# Side-chain preferences of a minibinder against a bacterial GGDEF domain-containing protein

A tyrosine projects from a strand at one edge of the site on this target, a bacterial GGDEF domain-containing protein. Beside it, aliphatic residues from the strands and a helix form a nonpolar surface flanked by lysines.

Target sequence, possibly one domain of the protein: MEEAMKMDLYRYQRYGVPFSISVFYSDSSEVVDVIDRFTRTTDTVVKLDTHVFCVIYGNTGYEEAFKASENILYDMKNEHPHAKVSAGMTSVTTSDIPKDMLQRALHNLGHAIKNDESSVEDDGVIDYLVQNMFNYVN

Starting minibinder, 74 residues: SEEERRERDAELQRALRRVNASKLSEPEKTVIRLLLILQFGDGENDTTGFRASVQRIIEEAEREAAEAERRGRQ

Backbone model:
Amino acid sequence: MEEAMKMDLYRYQRYGVPFSISVFYSDSSEVVDVIDRFTRTTDTVVKLDTHVFCVIYGNTGYEEAFKASENILYDMKNEHPHAKVSAGMTSVTTSDIPKDMLQRALHNLGHAIKNDESSVEDDGVIDYLVQNMFNYVN
Amino acid sequence: SEEERRERDAELQRALRRVNASKLSEPEKTVIRLLLILQFGDGENDTTGFRASVQRIIEEAEREAAEAERRGRQ
């Protein structure tokens, strides 16, 4: 996983090229087994666990990545109306390492999982700032 | 040191067993397990700080579940 983000992180650090990730969860094997059908050719998909996969959106900023994540979720729901799909999204920030991005995306996924309907959660400004400050100040 | 690594691994395994035995949903358990594994990265906290971090993560997940229940969504 961390190796898959290395080149995107290098481009961000050296050239300011943004990138984003989304971590998806679904109990439905129908969705998990066909994720490649719903991603773009330029996206990188990494399986983190049986029901968890990460999409890396190279050269993609916050607004575009959120839309891409919603499009993936929408396409999956159209093809599999009974499946619930949850996603947590984040975009690279200054001083990020891959672990930081995965941690934020997983926290956002945890929020998305609590919604009754399929949803994408991203970095909420207040929730993100408060959670990071309190977790690391302790 | 090798002894410190063994202690960290033992703490991780205990934390994972606590998560697996919890009343959280399988999706919530999955997220927390992945977060725990990430926090064991090279040069992470000693056993005391690690336990506190695990406890905060589990408590936050349980608090959020309780709030969702109060809003009447479950």

Every structure and binding outcome described here comes from computational prediction rather than measurement. Each design is compared with the parent, the best design up to that point, and its replacements are carried forward only if it becomes the new parent. All replacements are in the binder.

## Helix 2 and the flanking lysines

Design 1 carries V31A/L38V in helix 2, where binder V31 rests against target L109 and G110, and binder L38 against target K99, L102 and Q103. The modelled interface deteriorates sharply, and no reliable binding mode emerges. Shortening both side chains probably removes nonpolar packing, although their effects cannot be separated.

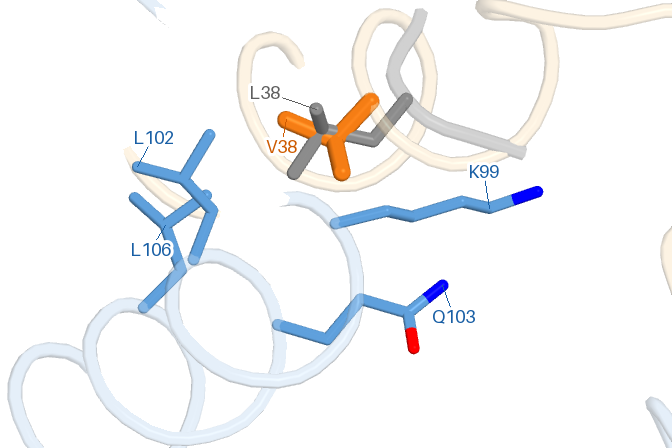
L38V is shown with the old side chain in gray, the new one in orange and target K99, L102, Q103 and L106 in blue. Only one of the repeated predictions is pictured each time, with dashes for its possible hydrogen bonds; a bond that most other predictions lack is treated as absent in the text.

Design 2, E28K/E64D, reverses the charge of binder E28, a salt-bridge partner of target K114, and shortens a helix 3 residue that lacks a stable contact. The pair is predicted to be tolerated. The binder shifts, and its K28 lies near the like charge of target K114 while its D64 pairs with that lysine, perhaps in compensation.

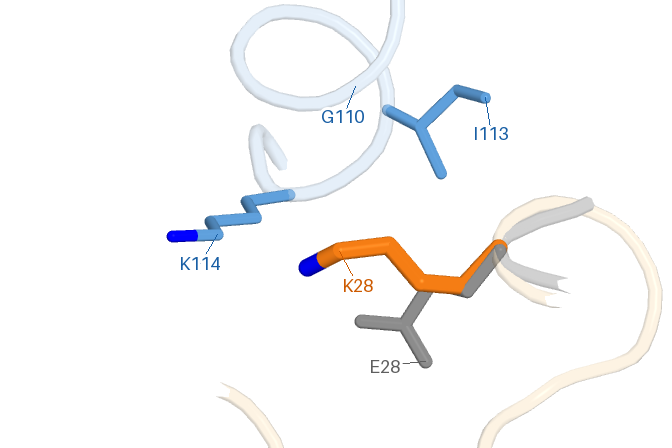
E28K is shown beside target G110, I113 and K114.

In design 3, L35Q/E44S replaces a leucine lying against target Q103, L106 and H107, and a loop residue with no persistent partner. The modelled interface holds about level. In a shifted pose, binder Q35 retains target L106 and makes a backbone hydrogen bond with target Q103, while binder S44 grazes target K99. The hydrogen bond and a new salt bridge from binder E64 to target K114 may offset the lost packing.

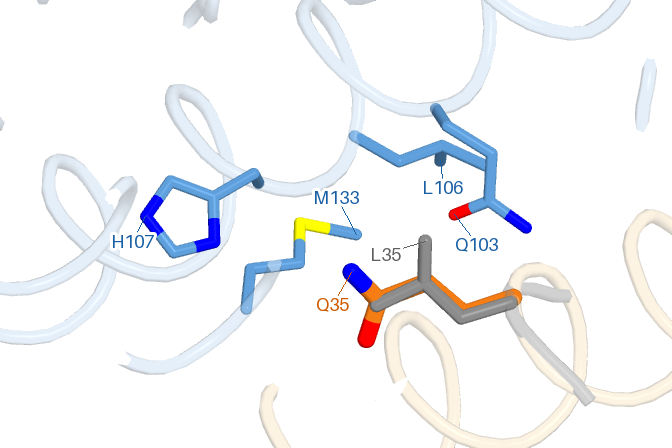
L35Q appears with target Q103, L106, H107 and M133.

Design 4 introduces I37K/G41E in helix 2, where I37 has no stable contact and G41 only brushes target K99. The modelled interface improves, and this design becomes the parent. Neither new side chain engages the target steadily, but the binder moves and its loop residue D42 settles against target K99, so the benefit may be indirect.

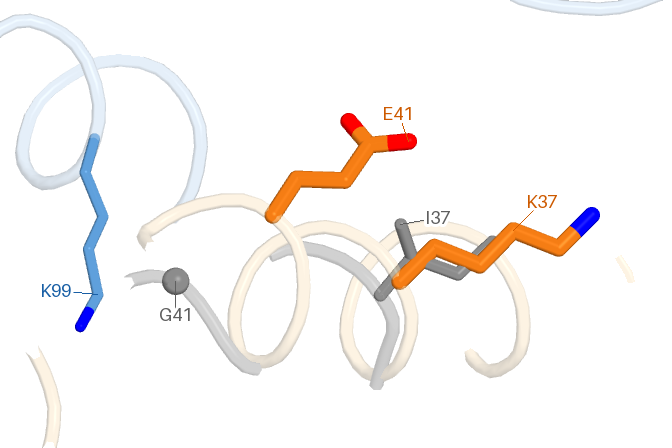
I37K/G41E is shown with target K99.

Design 5, E26Y/L38Y, places tyrosines at binder E26, which skims target Y25, and binder L38, which meets target K99, L102 and Q103. The combination is predicted to be damaging. Binder Y26 remains peripheral, while Y38 contacts target L102 and L106 but gives up K99 and Q103. The ring may fit poorly in the leucine's place.

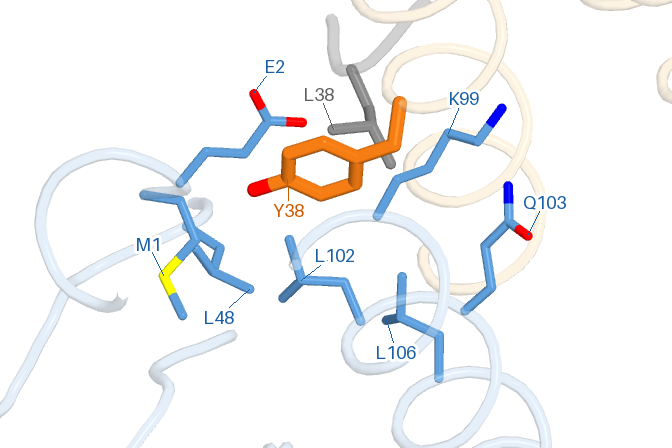
L38Y is drawn among target residues including K99, L102, Q103 and L106.

In design 6, E28Q/E60D alters two binder glutamates with only glancing contacts, E28 with target I113 and K114, and E60 in helix 3 with target H107. Both together are predicted to be tolerated. Binder Q28 keeps the same light touch and D60 has no steady partner, suggesting that neither glutamate contributes much in this pose.

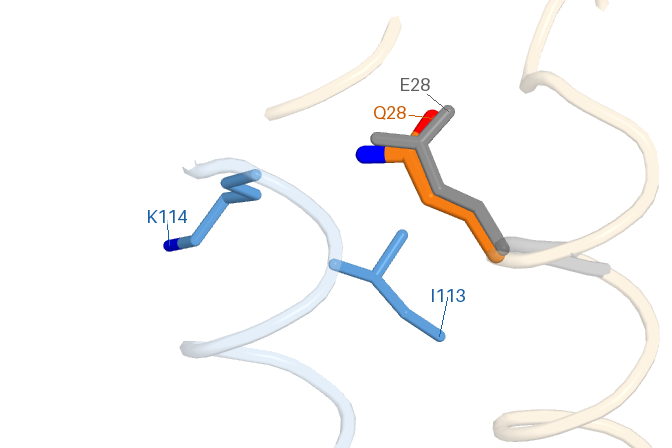
E28Q appears beside target I113 and K114.

Design 7 combines E28T/L38K, changing the same peripheral glutamate and the leucine seated against target K99, L102 and Q103. Here the modelled interface deteriorates greatly. The binder cannot be placed with confidence, plausibly because its K38 brings a charge into a nonpolar contact beside target K99, though T28 may contribute.

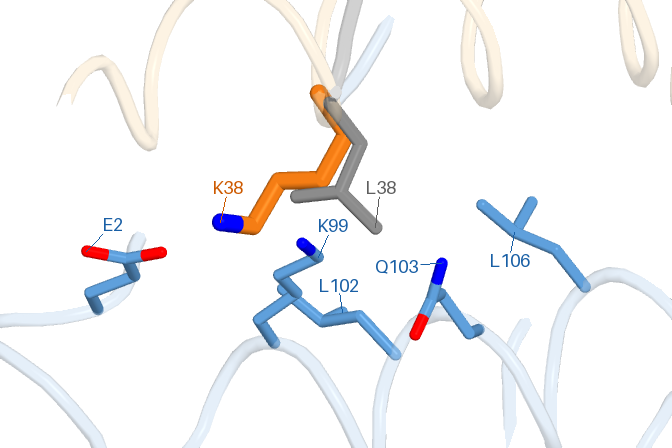
L38K is overlaid on the parent's pose near target E2, K99, L102, Q103 and L106.

Design 8 makes T30F/D42E. Binder T30 lies against target Y25, and binder D42, though near the like charge of target E2, forms a salt bridge with target K99. The pair is predicted to be severely damaging, leaving no dependable pose. The phenyl ring may crowd the tyrosine, or the longer acid may disturb the loop.

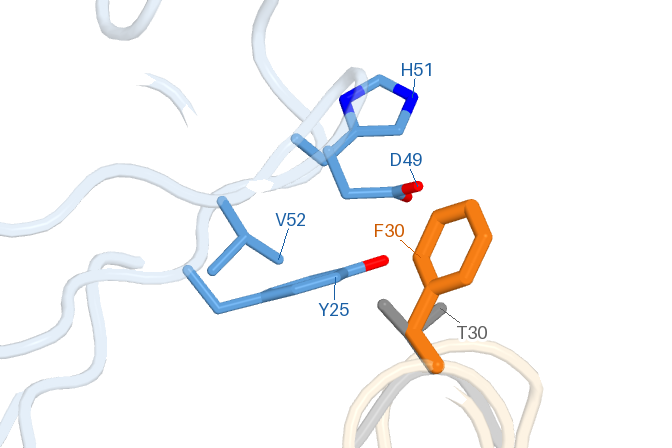
T30F is overlaid on the parent's pose beside target Y25, D49, H51 and V52.

## The polar rim at target K99 and Q103

Design 9, R17A/Q39E, replaces a helix 1 arginine without stable contacts and a helix 2 glutamine hydrogen-bonded to target K99. It is predicted to be advantageous and becomes the parent. Binder E39 forms a salt bridge with target K99 and a hydrogen bond with target Q103. Charge complementarity is the likely reason, although R17A is not tested alone.

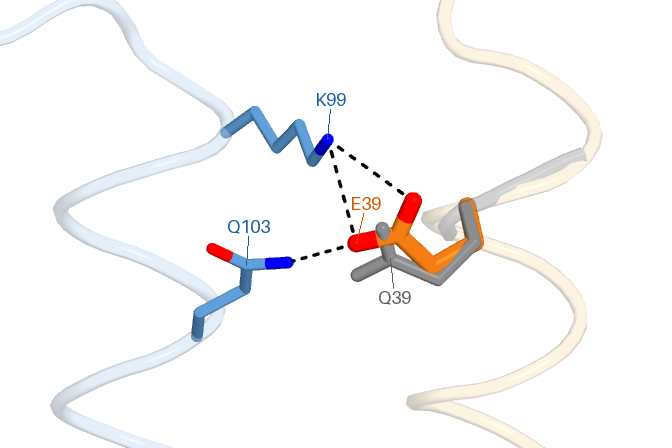
Q39E is shown with target K99 and Q103.

In design 10, E39A/A68H exchanges that glutamate, the partner of target K99 and Q103, along with a helix 3 alanine lacking steady contacts. The modelled interface deteriorates. Neither new residue engages the target, and binder L35 and D42 lose their packing against target H107 and K99, respectively. Binder F50 now reaches target Q103, apparently without making up for the missing carboxylate.

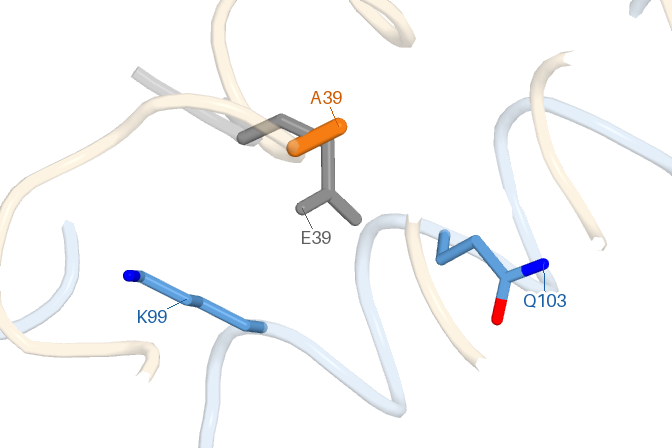
E39A is shown with target K99 and Q103.

## The strands and the surface around target L106

Design 11 carries E28S/T30R, at binder E28, loosely adjoining target I113 and K114, and binder T30, against target Y25. A large deterioration of the modelled interface follows. Binder S28 only grazes target I113, yet R30 retains target Y25, pairs with target D49 and hydrogen-bonds to the backbone of target T50. These added contacts do not explain the result, although both bulky replacements at position 30 accompany large losses.

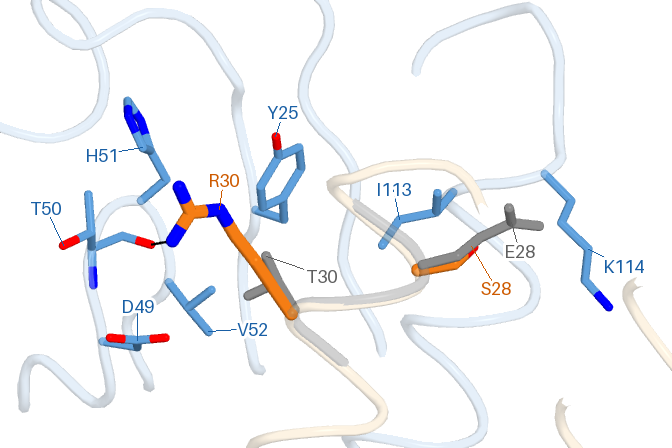
E28S/T30R appears with target residues including Y25, D49, T50, I113 and K114.

Design 12, L34A/E39K, changes the leucine nestled among target L48, V52 and L106, and the glutamate bound to target K99 and Q103. It is predicted to be highly damaging. Binder A34 reaches only target L106, and K39 scarcely meets target Q103. A packing gap and a positive charge near target K99 probably both count against it.

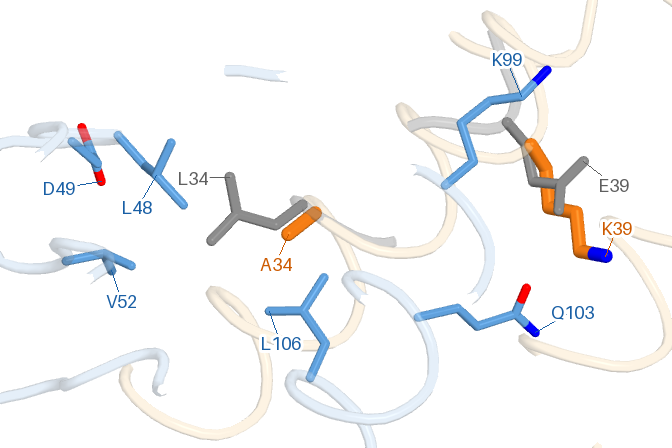
L34A/E39K is drawn with target L48, D49, V52, K99, Q103 and L106.

With L34F/E41Q, design 13 enlarges the same leucine and neutralizes binder E41, which sits near the like charge of target E2. The modelled interface deteriorates. Binder F34 keeps the leucine's partners and adds target D49, while Q41 just brushes target E2. Since relieving repulsion should help, an awkward fit of the ring is the likelier cause.

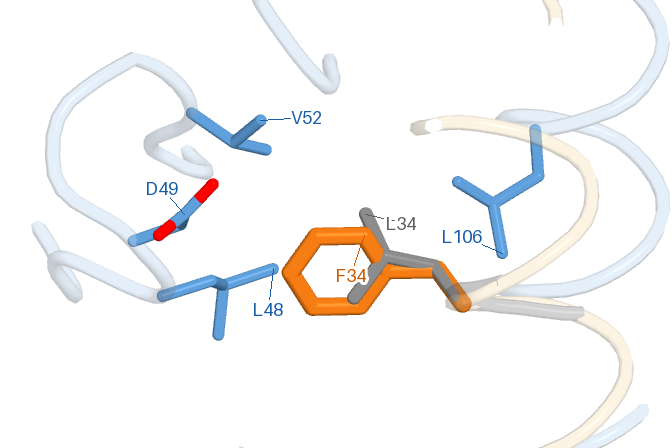
L34F is shown among target L48, D49, V52 and L106.

Design 14 introduces V31S/E41I, replacing the valine that covers target L106, L109 and G110, and the glutamate near target E2. The result is predicted to be strongly damaging. Binder S31 hydrogen-bonds to the backbone of target L106 but loses the packing, and I41 finds no steady partner. Together with design 1, this suggests that position 31 needs nonpolar bulk.

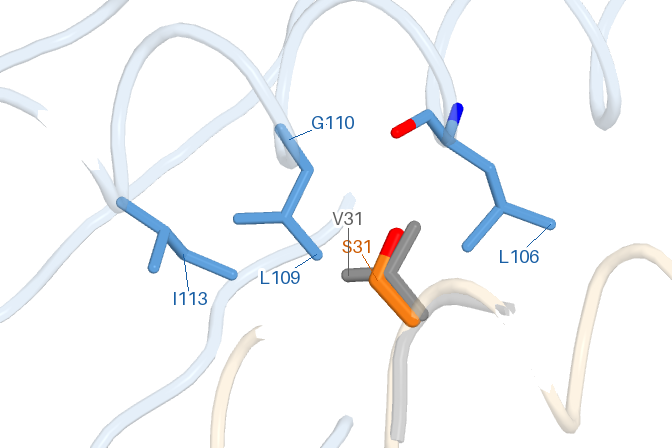
V31S appears beside target L106, L109, G110 and I113.

In design 15, E26I/L35F alters a glutamate at the fringe of target Y25 and the leucine against target Q103, L106 and H107. The modelled interface deteriorates. Both new residues keep those neighbors, but binder V31 loses target L106, so the larger ring may hold the helix slightly away.

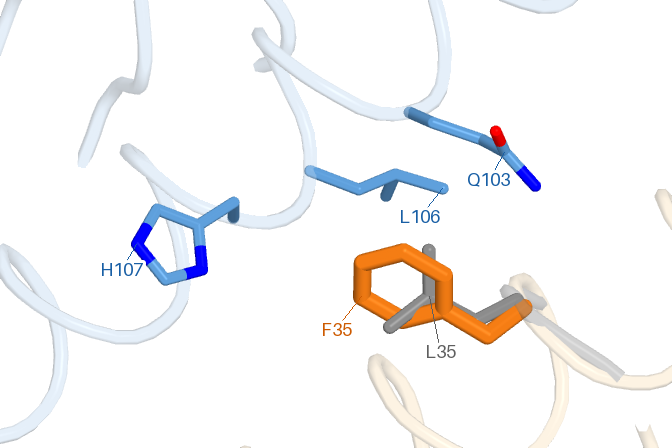
L35F is shown with target Q103, L106 and H107.

Design 16, L35I/D42N, swaps that leucine for its isomer and neutralizes the loop aspartate paired with target K99. These replacements are predicted to be damaging. Binder I35 retains only target L106, and N42 merely skims target E2 and K99. The shorter reach of a β-branched side chain and the lost salt bridge may each contribute.

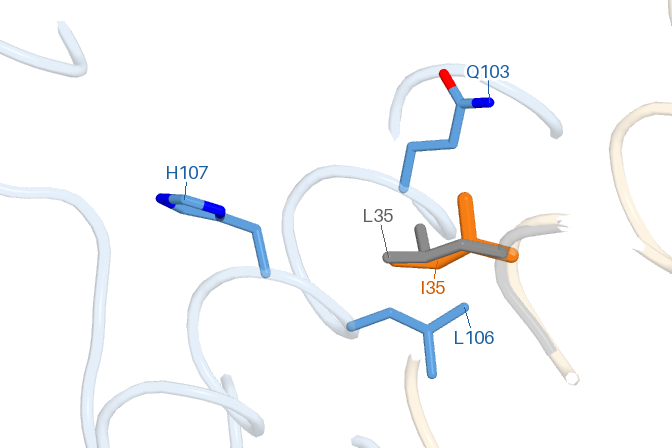
L35I is shown with target Q103, L106 and H107.

Design 17 makes E26D/L35P, again at the edge of target Y25 and against target Q103, L106 and H107. The modelled interface deteriorates steeply. Binder D26 stays marginal, and P35 contacts only target L106. Proline lacks the amide hydrogen that helical bonding requires and probably distorts helix 2.

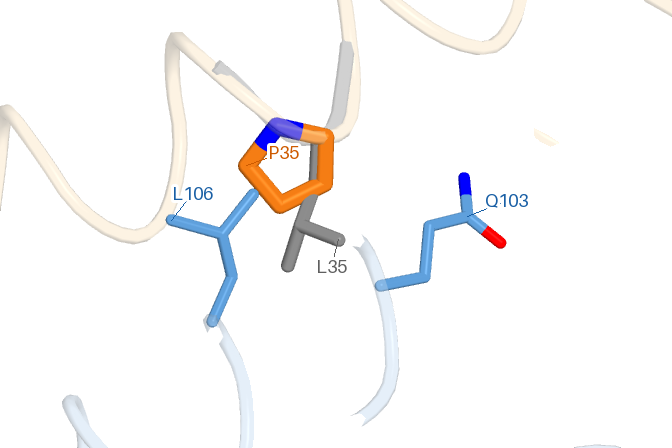
L35P appears beside target Q103 and L106.

In design 18, L34M/E39Q replaces the leucine among target L48, V52 and L106 and the acid engaging target K99 and Q103. The pair is predicted to be damaging. Binder M34 keeps the same partners, but Q39 only grazes target Q103 and F134, and binder V31 loses target L106. Loss of the charge is a likely cause, consistent with the alanine and lysine variants at position 39.

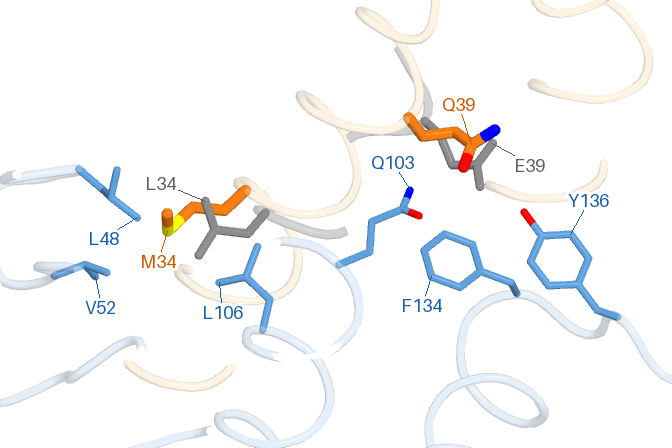
L34M/E39Q is drawn with target L48, V52, Q103, L106, F134 and Y136.

## Binder helix 3

Design 19 carries Q55D/A68H, at two helix 3 positions without stable target contacts. The modelled interface improves, making this the new parent. Neither new residue engages the target. Elsewhere, binder L24 and E28 meet target F134, and E28 regains its salt bridge with target K114. Meanwhile binder L35 loses target H107, and target K99 loses its salt bridge with binder E39 and its packing with binder D42. The effect appears indirect, and the contacts do not reveal how the replacements cause it.

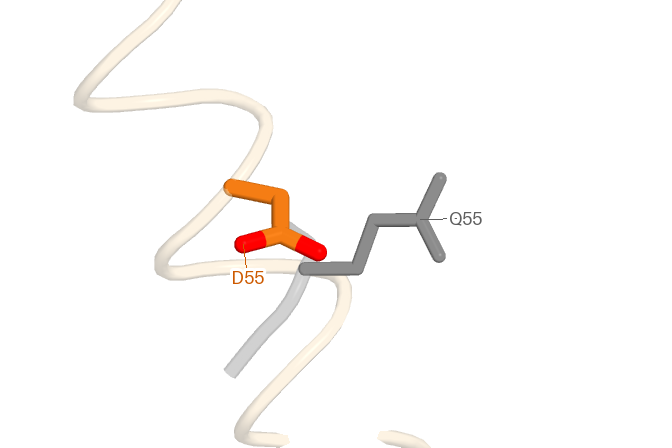
Q55D is shown with no target residue close enough to draw.

## The interface as a whole

Design 19 is the best overall, carrying R17A/I37K/Q39E/G41E/Q55D/A68H. Its interface is predicted with confidence and is greatly improved over the start.

Final sequence: SEEERRERDAELQRALARVNASKLSEPEKTVIRLLLKLEFEDGENDTTGFRASVDRIIEEAEREAAEHERRGRQ

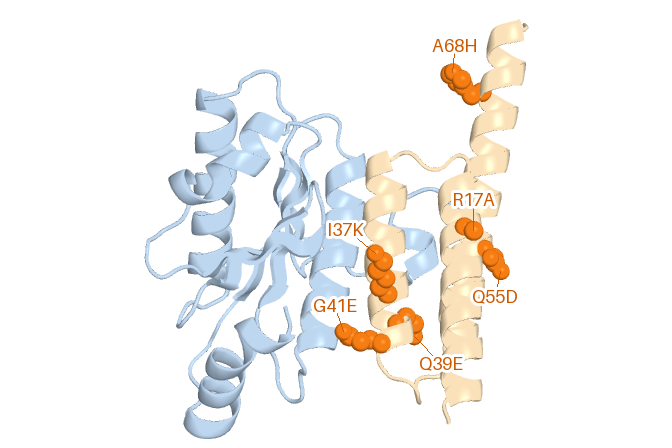
The final complex is shown with the target in pale blue, the binder in pale orange and side chains that differ from the start as orange spheres.

The predictions favor an aliphatic face on binder helix 2: V31 against target L106 and L109, L34 among target L48, V52 and L106, L35 against target Q103 and L106, and L38 against target L102 and Q103. Compact binder residues P27 and T30 cover target Y25. In the final model, binder L24, I32 and helix 3 residues including F50 and I57 also meet the target segment from V130 to Y136, although these four positions are never varied.

At the rim, the predictions favor glutamate at binder position 39 and retention of aspartate at 42, even though their contacts with target K99 vary between models. Binder position 28 appears more permissive, at least in the earlier poses, and glutamine is tolerated at 35 in a design whose pose shifts. Because replacements come in pairs, these preferences remain inferences. With that limit, the predictions argue against shrinking binder positions 31, 34 or 38, aromatic rings at 34, 35 or 38, bulky residues at 30, lysine at 38 or 39, and isoleucine or proline at 35.